# Editing an antibody Fv against replication protein RepA

This site posed the problem of covering small hydrophobic patches set among many charged side chains. Exposed strands presented valines and a leucine beside several glutamates, with lysines and polar loops nearby, and burying such charges without suitable partners carries a cost. The target was replication protein RepA from Candidatus Aenigmatarchaeota archaeon, possibly a single domain of it.

Target sequence: MFALRYIPKKISEINSKTDSRIAIVGKVIEQGENSFVLEDDSGKVEIESEEEVELNKTVRVFCSLTENQLKADIVQSLNGFDLNLFNKVKELYNKAGV

Starting antibody Fv: VH: QVQLQQSGPGLVKPSQTLSLTCAISGDSISSSKGRWNWIRQSPSRGLEWLGRIYYKSEWVNDYALSVKSRITINPDTSKNQFSLQLNSVTPEDTAVYYCARRERGSGYSPGIWGQGTLVTVSS VL: DIQMTQSPSSLSASVGDRVTITCRASQTIVLYQAWYQQKPGKAPKLLIYAIDNLASGVPSRFSGSGSGTDFTLTISSLQPEDFATYYCQQNLLRYTFGQGTKVEIK

Co-folded model of the target and the binder:
Amino acid sequence: MFALRYIPKKISEINSKTDSRIAIVGKVIEQGENSFVLEDDSGKVEIESEEEVELNKTVRVFCSLTENQLKADIVQSLNGFDLNLFNKVKELYNKAGV
Amino acid sequence: QVQLQQSGPGLVKPSQTLSLTCAISGDSISSSKGRWNWIRQSPSRGLEWLGRIYYKSEWVNDYALSVKSRITINPDTSKNQFSLQLNSVTPEDTAVYYCARRERGSGYSPGIWGQGTLVTVSS
Amino acid sequence: DIQMTQSPSSLSASVGDRVTITCRASQTIVLYQAWYQQKPGKAPKLLIYAIDNLASGVPSRFSGSGSGTDFTLTISSLQPEDFATYYCQQNLLRYTFGQGTKVEIK
Repeated sequence: MFALRYIPKKISEINSKTDSRIAIVGKVIEQGENSFVLEDDSGKVEIESEEEVELNKTVRVFCSLTENQLKADIVQSLNGFDLNLFNKVKELYNKAGV
Repeated sequence: QVQLQQSGPGLVKPSQTLSLTCAISGDSISSSKGRWNWIRQSPSRGLEWLGRIYYKSEWVNDYALSVKSRITINPDTSKNQFSLQLNSVTPEDTAVYYCARRERGSGYSPGIWGQGTLVTVSS
Repeated sequence: DIQMTQSPSSLSASVGDRVTITCRASQTIVLYQAWYQQKPGKAPKLLIYAIDNLASGVPSRFSGSGSGTDFTLTISSLQPEDFATYYCQQNLLRYTFGQGTKVEIK
């Protein structure tokens, strides 16, 4: 499988001068017509998208940044995934027999 | 070159409906790149975005929360215009009203503005 | 919504002065911040978009900078036609504007 390389970033780490392909994980907090607003623990950003995404969904967005605008290349739903629960289960396994 | 020309009455009585029209030249109101906004300016509230209309397979409206219950923005494709209607006005709605076009490639900033229309709400 | 707070509300300056106007947002803004110039009786004119990009036809003495919540408009050498009111704006979905900064002749 040949995939473009996307650099994972927090929203506050986005640099419009140096970034071109980035991946952002966050919650969809607003739906515009050709865009949506994504929020993580560091900020909010509008992402242009031809795809509609439901409000309150957690997504990973693979973005192209051109002309100071973020465009979604791929929107991957992470709905139902609980990272906190996954990490807690992993910690319990690591402490087995304690 | 895209230009916006506003029209409408400058005096409206309290509790009535404010109505303004913005005529577009040099572009189509149904252009996939056009976003058609209404913004007003008053001494008490400064510059305040009211809402927008645009075409994406169908007509879409976005309204500011502060006026959502009273505002309507409609297209008129045959005249290449869009309108503002604001119901149940009070003197606090006295302002200069602008239509403005948002452009892709300018960071979503409105770069093309109508000439402005002073609307006074007075008994 | 994101509040934009400008400083100062007004300033007096002479032709040739370097003028700096600041704007603070109530939340982090990554890309969608702009500056406008407005003269009496006229509509606002876009100067700077996406933090630091000059709009078409805007002289190079105007520049924008900033990140996070703090943004700055700079006029490197004030000209007679630059006496006006300046507004900062954020345009993340629902636009909000600062209260304005009036630049007056000293």

All structures and binding effects described here came from computation, not from measurement. Residues are numbered sequentially along each chain, not by an antibody scheme. Each step made one edit to the incumbent, the best design up to that point.

## 1. Light-chain Leu93Val

Light-chain Leu93, in CDR-L3, rested against target Glu30, Val37 and Glu46. Shortening it to valine was predicted to be harmful, and leucine stayed. The edited antibody could not be placed reliably, so its contacts were unknown. Valine may have lacked the reach to cover target Val37 and the nonpolar stems of the neighbouring glutamates.

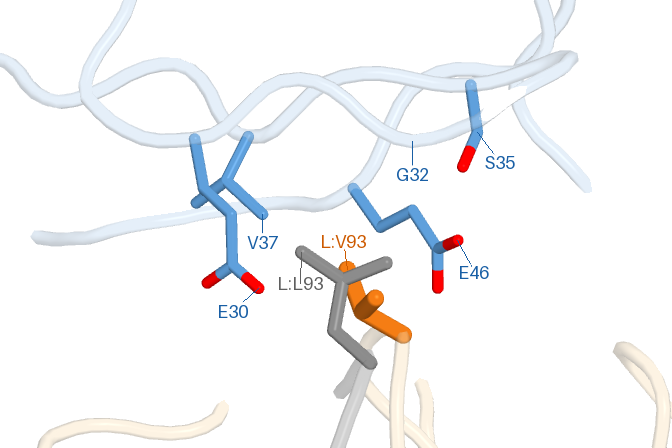
Light-chain Leu93Val, with the old side chain in gray, the new one in orange and target residues, including Glu30, Val37 and Glu46, in blue. Here and below, any dashes link polar atoms that lie close in one sampled model; only those that persist from model to model count as bonds in the text.

## 2. Light-chain Tyr32Asn

In CDR-L1, Tyr32 lay against target Val45 and Glu46 and hydrogen-bonded to the Glu46 backbone. With asparagine in its place, predicted affinity increased, and the edit joined the incumbent. Asn32 gave up the ring's packing but formed a hydrogen bond to target Glu46. A compact amide plausibly suited this charged neighbour better than a bulky ring did.

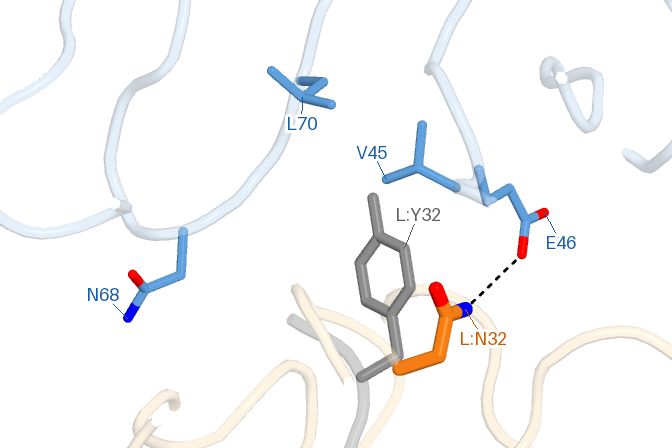
Light-chain Tyr32Asn beside target Val45, Glu46, Asn68 and Leu70.

## 3. Light-chain Leu92Phe

Phenylalanine replaced Leu92 of CDR-L3, which sat on target Val37, Lys44, Val45 and Glu46. Predicted affinity decreased sharply, and the incumbent stood. No trustworthy model of the complex emerged, although one possibility was that the rigid ring did not fit against these strands.

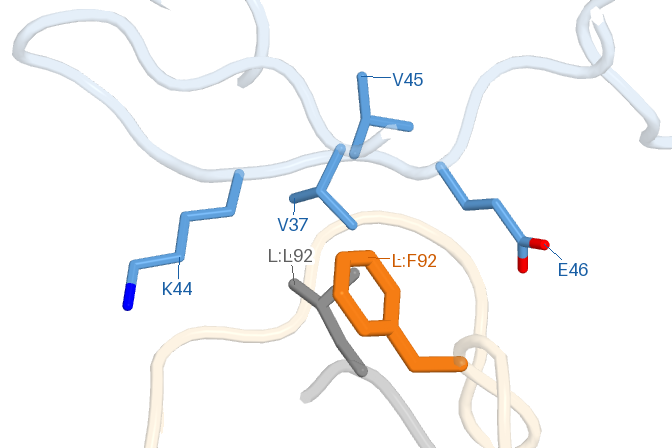
Light-chain Leu92Phe with target Val37, Lys44, Val45 and Glu46.

## 4. Light-chain Leu92Tyr

The same leucine, touching target Val37 and the stretch from Lys44 to Glu46, was next changed to tyrosine. This edit was predicted to be very harmful and was dropped. Again the binding arrangement was uncertain. That both aromatic residues fared so poorly suggested a limit on size or shape, which a hydroxyl group could not offset.

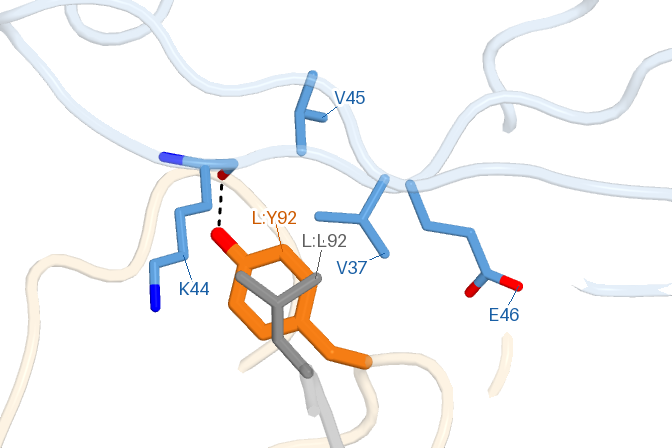
Light-chain Leu92Tyr with target Val37, Lys44, Val45 and Glu46.

## 5. Heavy-chain Arg101Glu

This edit reversed the charge of Arg101, a CDR-H3 residue with no consistent contact to the target. Predicted affinity decreased, so arginine was retained. Glutamate made no lasting contact either, and the contacts did not explain the result. Longer-range repulsion from the acidic site or a change in loop shape might have contributed.

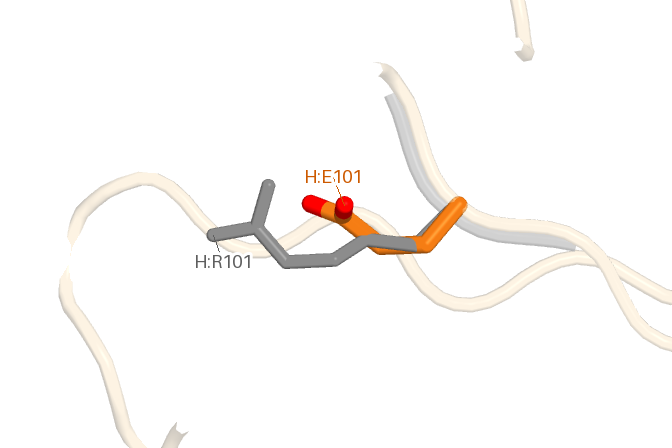
Heavy-chain Arg101Glu, with the old binder laid onto the new pose and no target residue near enough to draw.

## 6. Heavy-chain Arg35Ala

Arg35 of CDR-H1, which leaned on target Gly32, was cut back to alanine. The edit was predicted to be helpful and was carried forward alongside light-chain Asn32.

Ala35 only grazed target Glu33, but other residues gained contacts. Heavy-chain Lys56 and Arg102 settled against that glutamate, and Arg102 hydrogen-bonded to target Ser35. Removing the long side chain probably made room for them, so a positive charge was not necessarily an asset even at an acidic site.

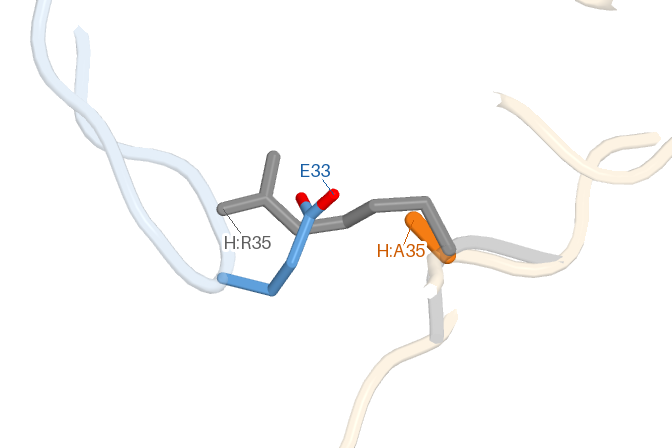
Heavy-chain Arg35Ala near target Glu33, with the old binder laid onto the new pose.

## 7. Heavy-chain Tyr54Arg

In CDR-H2, Tyr54 hydrogen-bonded to the backbone of target Gln31 and covered Gly32 and Glu33. Substituting arginine brought a large decrease in predicted affinity, and tyrosine stayed.

Arg54 formed a salt bridge with target Glu48, and the antibody shifted on the target. Heavy-chain Lys56 and Arg102 lost their packing against target Glu33, and Arg102 also lost its salt bridge there. The new ion pair apparently could not repay the loss of a ring fitted to the backbone and the contacts around it.

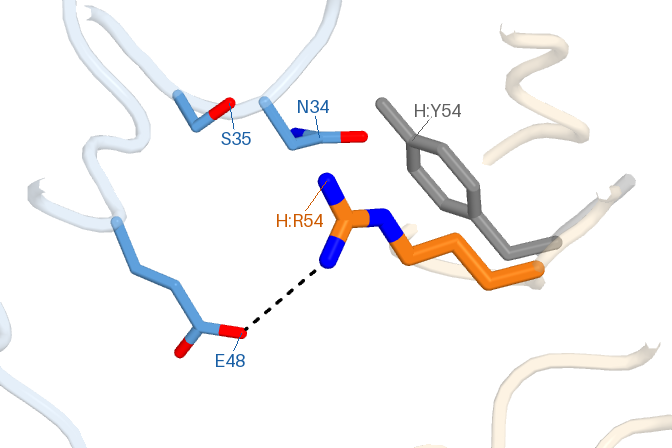
Heavy-chain Tyr54Arg with target Asn34, Ser35 and Glu48, the old binder laid onto the new pose.

## 8. Heavy-chain Tyr108Asp

Aspartate was tried in place of Tyr108 in CDR-H3, whose side chain lay across target Glu46 and Glu48. It was predicted to be strongly harmful, and the incumbent was kept.

Asp108 scarcely reached target Glu46. Heavy-chain Arg102 lost its packing on target Glu33, its hydrogen bond to Ser35 and its salt bridge with Glu46. New contacts from heavy-chain Lys33 and Arg104 and light-chain Val30 did not make up for this. The likely trouble was that the edit both removed a broad contact surface and put a negative charge near glutamates.

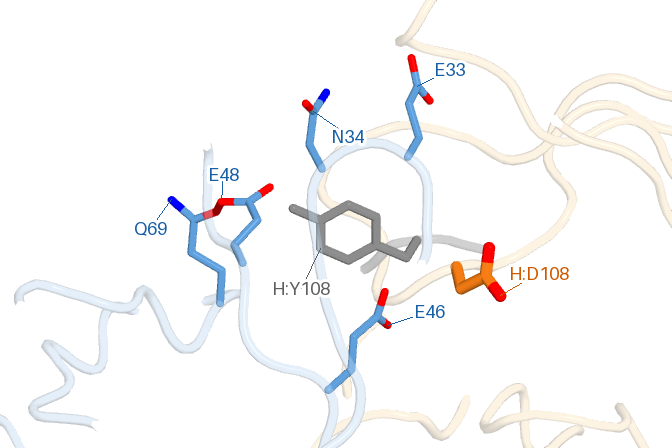
Heavy-chain Tyr108Asp among target Glu33, Asn34, Glu46, Glu48 and Gln69.

## 9. Light-chain Asp52Gly

Asp52 of CDR-L2 formed a salt bridge with target Lys17 and a hydrogen bond to Asn68. Changing it to glycine was predicted to be harmless but brought no clear gain, so aspartate remained. Gly52 kept only a faint contact with target Asn68. The lost polar interactions may have been worth little on balance, as is common where water competes for the same groups.

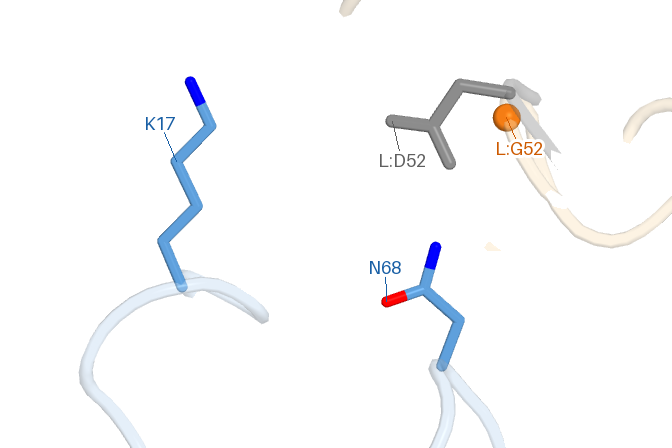
Light-chain Asp52Gly with target Lys17 and Asn68.

## 10. Light-chain Arg94His

In CDR-L3, Arg94 lay along target Glu30 and formed a salt bridge with it. Histidine left predicted affinity about the same, and the incumbent did not change. His94 had no persistent target contact, and light-chain Leu93 drew away from target Gln31 and Gly32. The salt bridge therefore appeared dispensable, at least with this replacement.

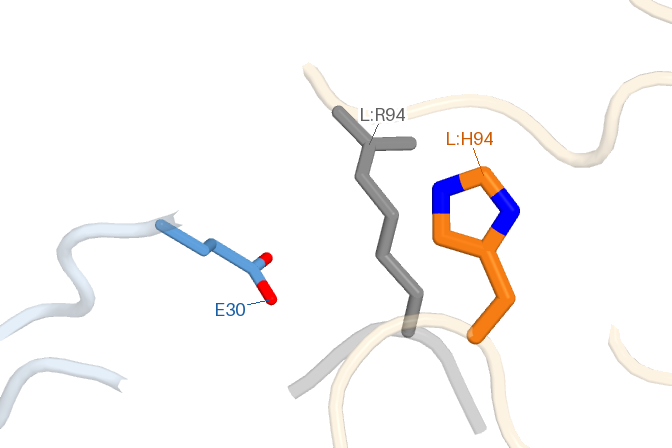
Light-chain Arg94His beside target Glu30.

## 11. Light-chain Arg94Phe

Light-chain Arg94, still paired with target Glu30, was then exchanged for phenylalanine. Predicted affinity decreased greatly, and the edit was discarded.

Phe94 did not steadily engage the target. Heavy-chain Arg102 lost its packing on target Glu33 and its hydrogen bond to Ser35, and heavy-chain Tyr108 no longer rested on target Glu48, although heavy-chain Lys56 and light-chain Val30 gained contacts. Since histidine had also given up the salt bridge, the likelier cause was that a large nonpolar ring disturbed the wider interface.

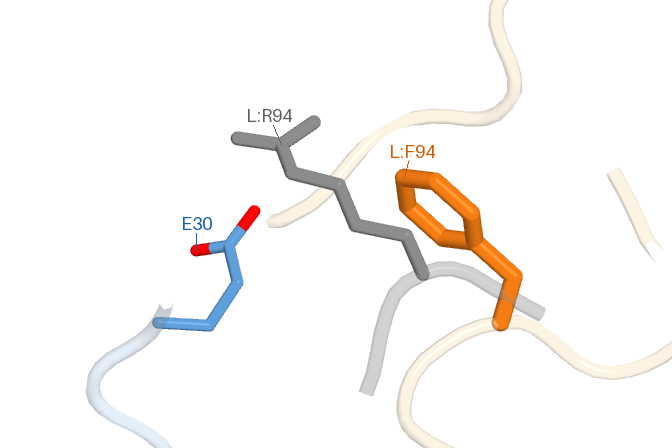
Light-chain Arg94Phe beside target Glu30.

## 12. Light-chain Arg94Ile

Isoleucine next replaced the light-chain arginine that partnered target Glu30. The edit was predicted to be harmful, though less so than phenylalanine, and arginine stayed.

Ile94 likewise found no stable contact. Heavy-chain Lys56 gained a hydrogen bond to the backbone of target Gly32. However, heavy-chain Tyr54 and Arg102 lost their hydrogen bonds to target Gln31 and Ser35, respectively, and heavy-chain Tyr108 lost its packing on target Glu48. Together, these variants suggested that polarity at position 94 mattered more than the salt bridge itself.

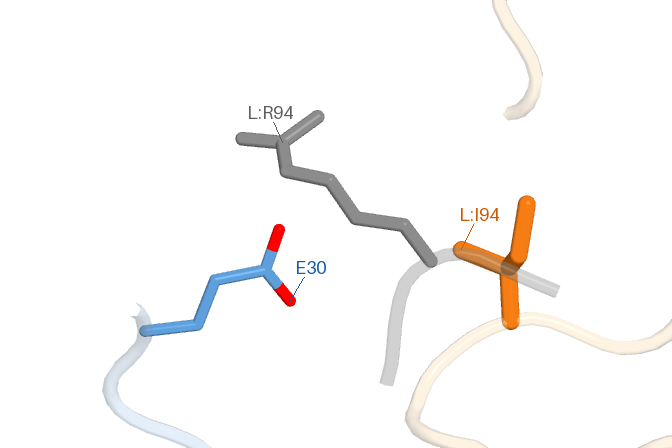
Light-chain Arg94Ile beside target Glu30.

## 13. Light-chain Leu92Ile

Light-chain Leu92, in contact with target Val37, Lys44, Val45 and Glu46, was changed to its isomer isoleucine. Predicted affinity increased, and this design became the incumbent.

Ile92 touched only target Val37 and Lys44. Elsewhere, heavy-chain Arg52 gained a salt bridge with target Glu30, while light-chain Ile2 and Thr28 met target Lys44 and Ser12, respectively. Heavy-chain Tyr108 lost its packing on target Glu46, and light-chain Asn32 and Asp52 lost their hydrogen bonds to target Glu46 and Asn68. Branching closer to the backbone, without aromatic bulk, may have let the whole antibody seat more favorably.

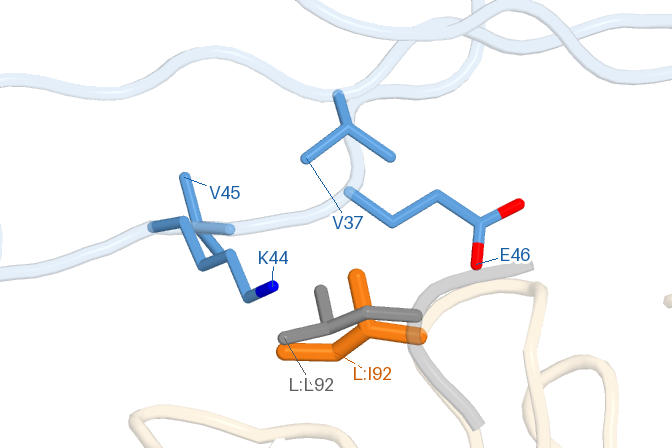
Light-chain Leu92Ile with target Val37, Lys44, Val45 and Glu46.

## 14. Heavy-chain Ser32Ala

Ser32 of CDR-H1 only brushed target Glu33 and Asn34. Alanine made no appreciable difference to predicted affinity and was not adopted. It kept the same marginal contacts, suggesting that the serine hydroxyl contributed little.

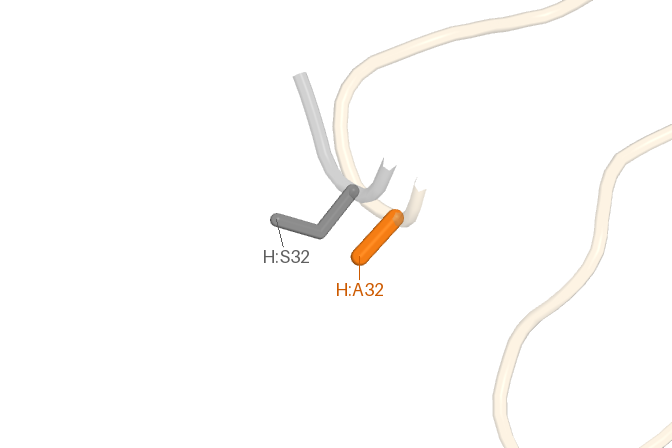
Heavy-chain Ser32Ala, with no target residue close enough to draw.

## 15. Light-chain Leu31Phe

Leu31 of CDR-L1 nestled against target Ser16, Leu65, Asn68 and Gln69. Phenylalanine was predicted to be harmless, with no clear benefit, so leucine was kept. The ring held on to target Ser16, Asn68 and Gln69 and traded Leu65 for Val45 and Leu70, while light-chain Thr28 lost touch with target Ser12. This area seemed to have room for a larger side chain, with gains and losses roughly cancelling.

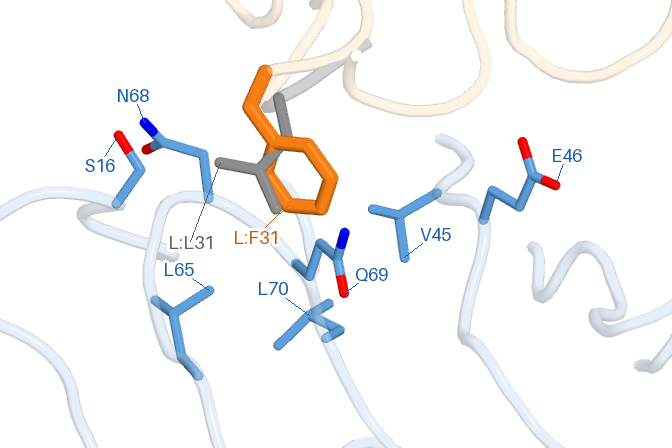
Light-chain Leu31Phe among target residues including Ser16, Val45, Leu65, Asn68, Gln69 and Leu70.

## The resulting design

The best design was the incumbent from step 13, which carried heavy-chain Arg35Ala with light-chain Tyr32Asn and Leu92Ile. Its predicted affinity was far above that of the starting antibody, and its interface was modelled with moderate confidence.

Final sequence: VH: QVQLQQSGPGLVKPSQTLSLTCAISGDSISSSKGAWNWIRQSPSRGLEWLGRIYYKSEWVNDYALSVKSRITINPDTSKNQFSLQLNSVTPEDTAVYYCARRERGSGYSPGIWGQGTLVTVSS VL: DIQMTQSPSSLSASVGDRVTITCRASQTIVLNQAWYQQKPGKAPKLLIYAIDNLASGVPSRFSGSGSGTDFTLTISSLQPEDFATYYCQQNILRYTFGQGTKVEIK

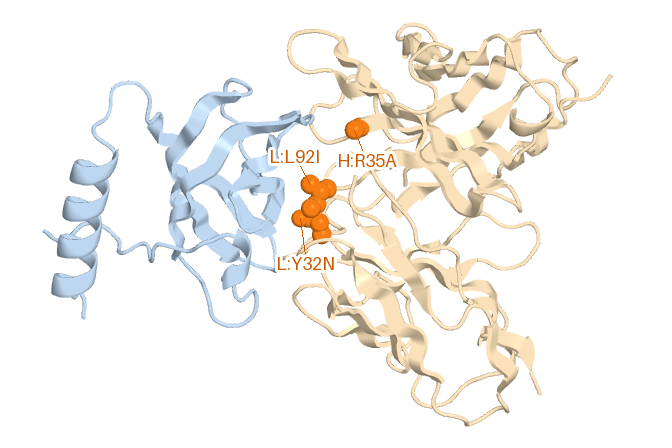
The whole final complex, with the target in pale blue, the binder in pale orange and the side chains that differ from the start as orange spheres.

## What the predictions favored

On the heavy chain, the predictions favored well-placed arginines and tyrosines along the acidic surface. Arg52 paired with target Glu30, Arg102 with target Glu33 and Glu46, and Arg104 with target Glu48, although these arginines were never edited. Heavy-chain Tyr54 covered target Gln31 to Glu33, and heavy-chain Tyr108 engaged target Asn34 and Glu48. A small residue at heavy-chain position 35 appeared to leave room for this network.

On the light chain, they favored aliphatic side chains over target Val37, with isoleucine at 92 and leucine at 93. They also preferred asparagine to tyrosine at 32, and polar arginine or histidine at 94. Light-chain positions 31 and 52 and heavy-chain position 32 tolerated the replacements tried.

The predictions argued against aromatic rings at light-chain 92, shortening light-chain 93 to valine and nonpolar residues at light-chain 94. They also disfavored acidic residues at heavy-chain 101 or 108, and giving up heavy-chain Tyr54 for an arginine, even one that found a salt bridge.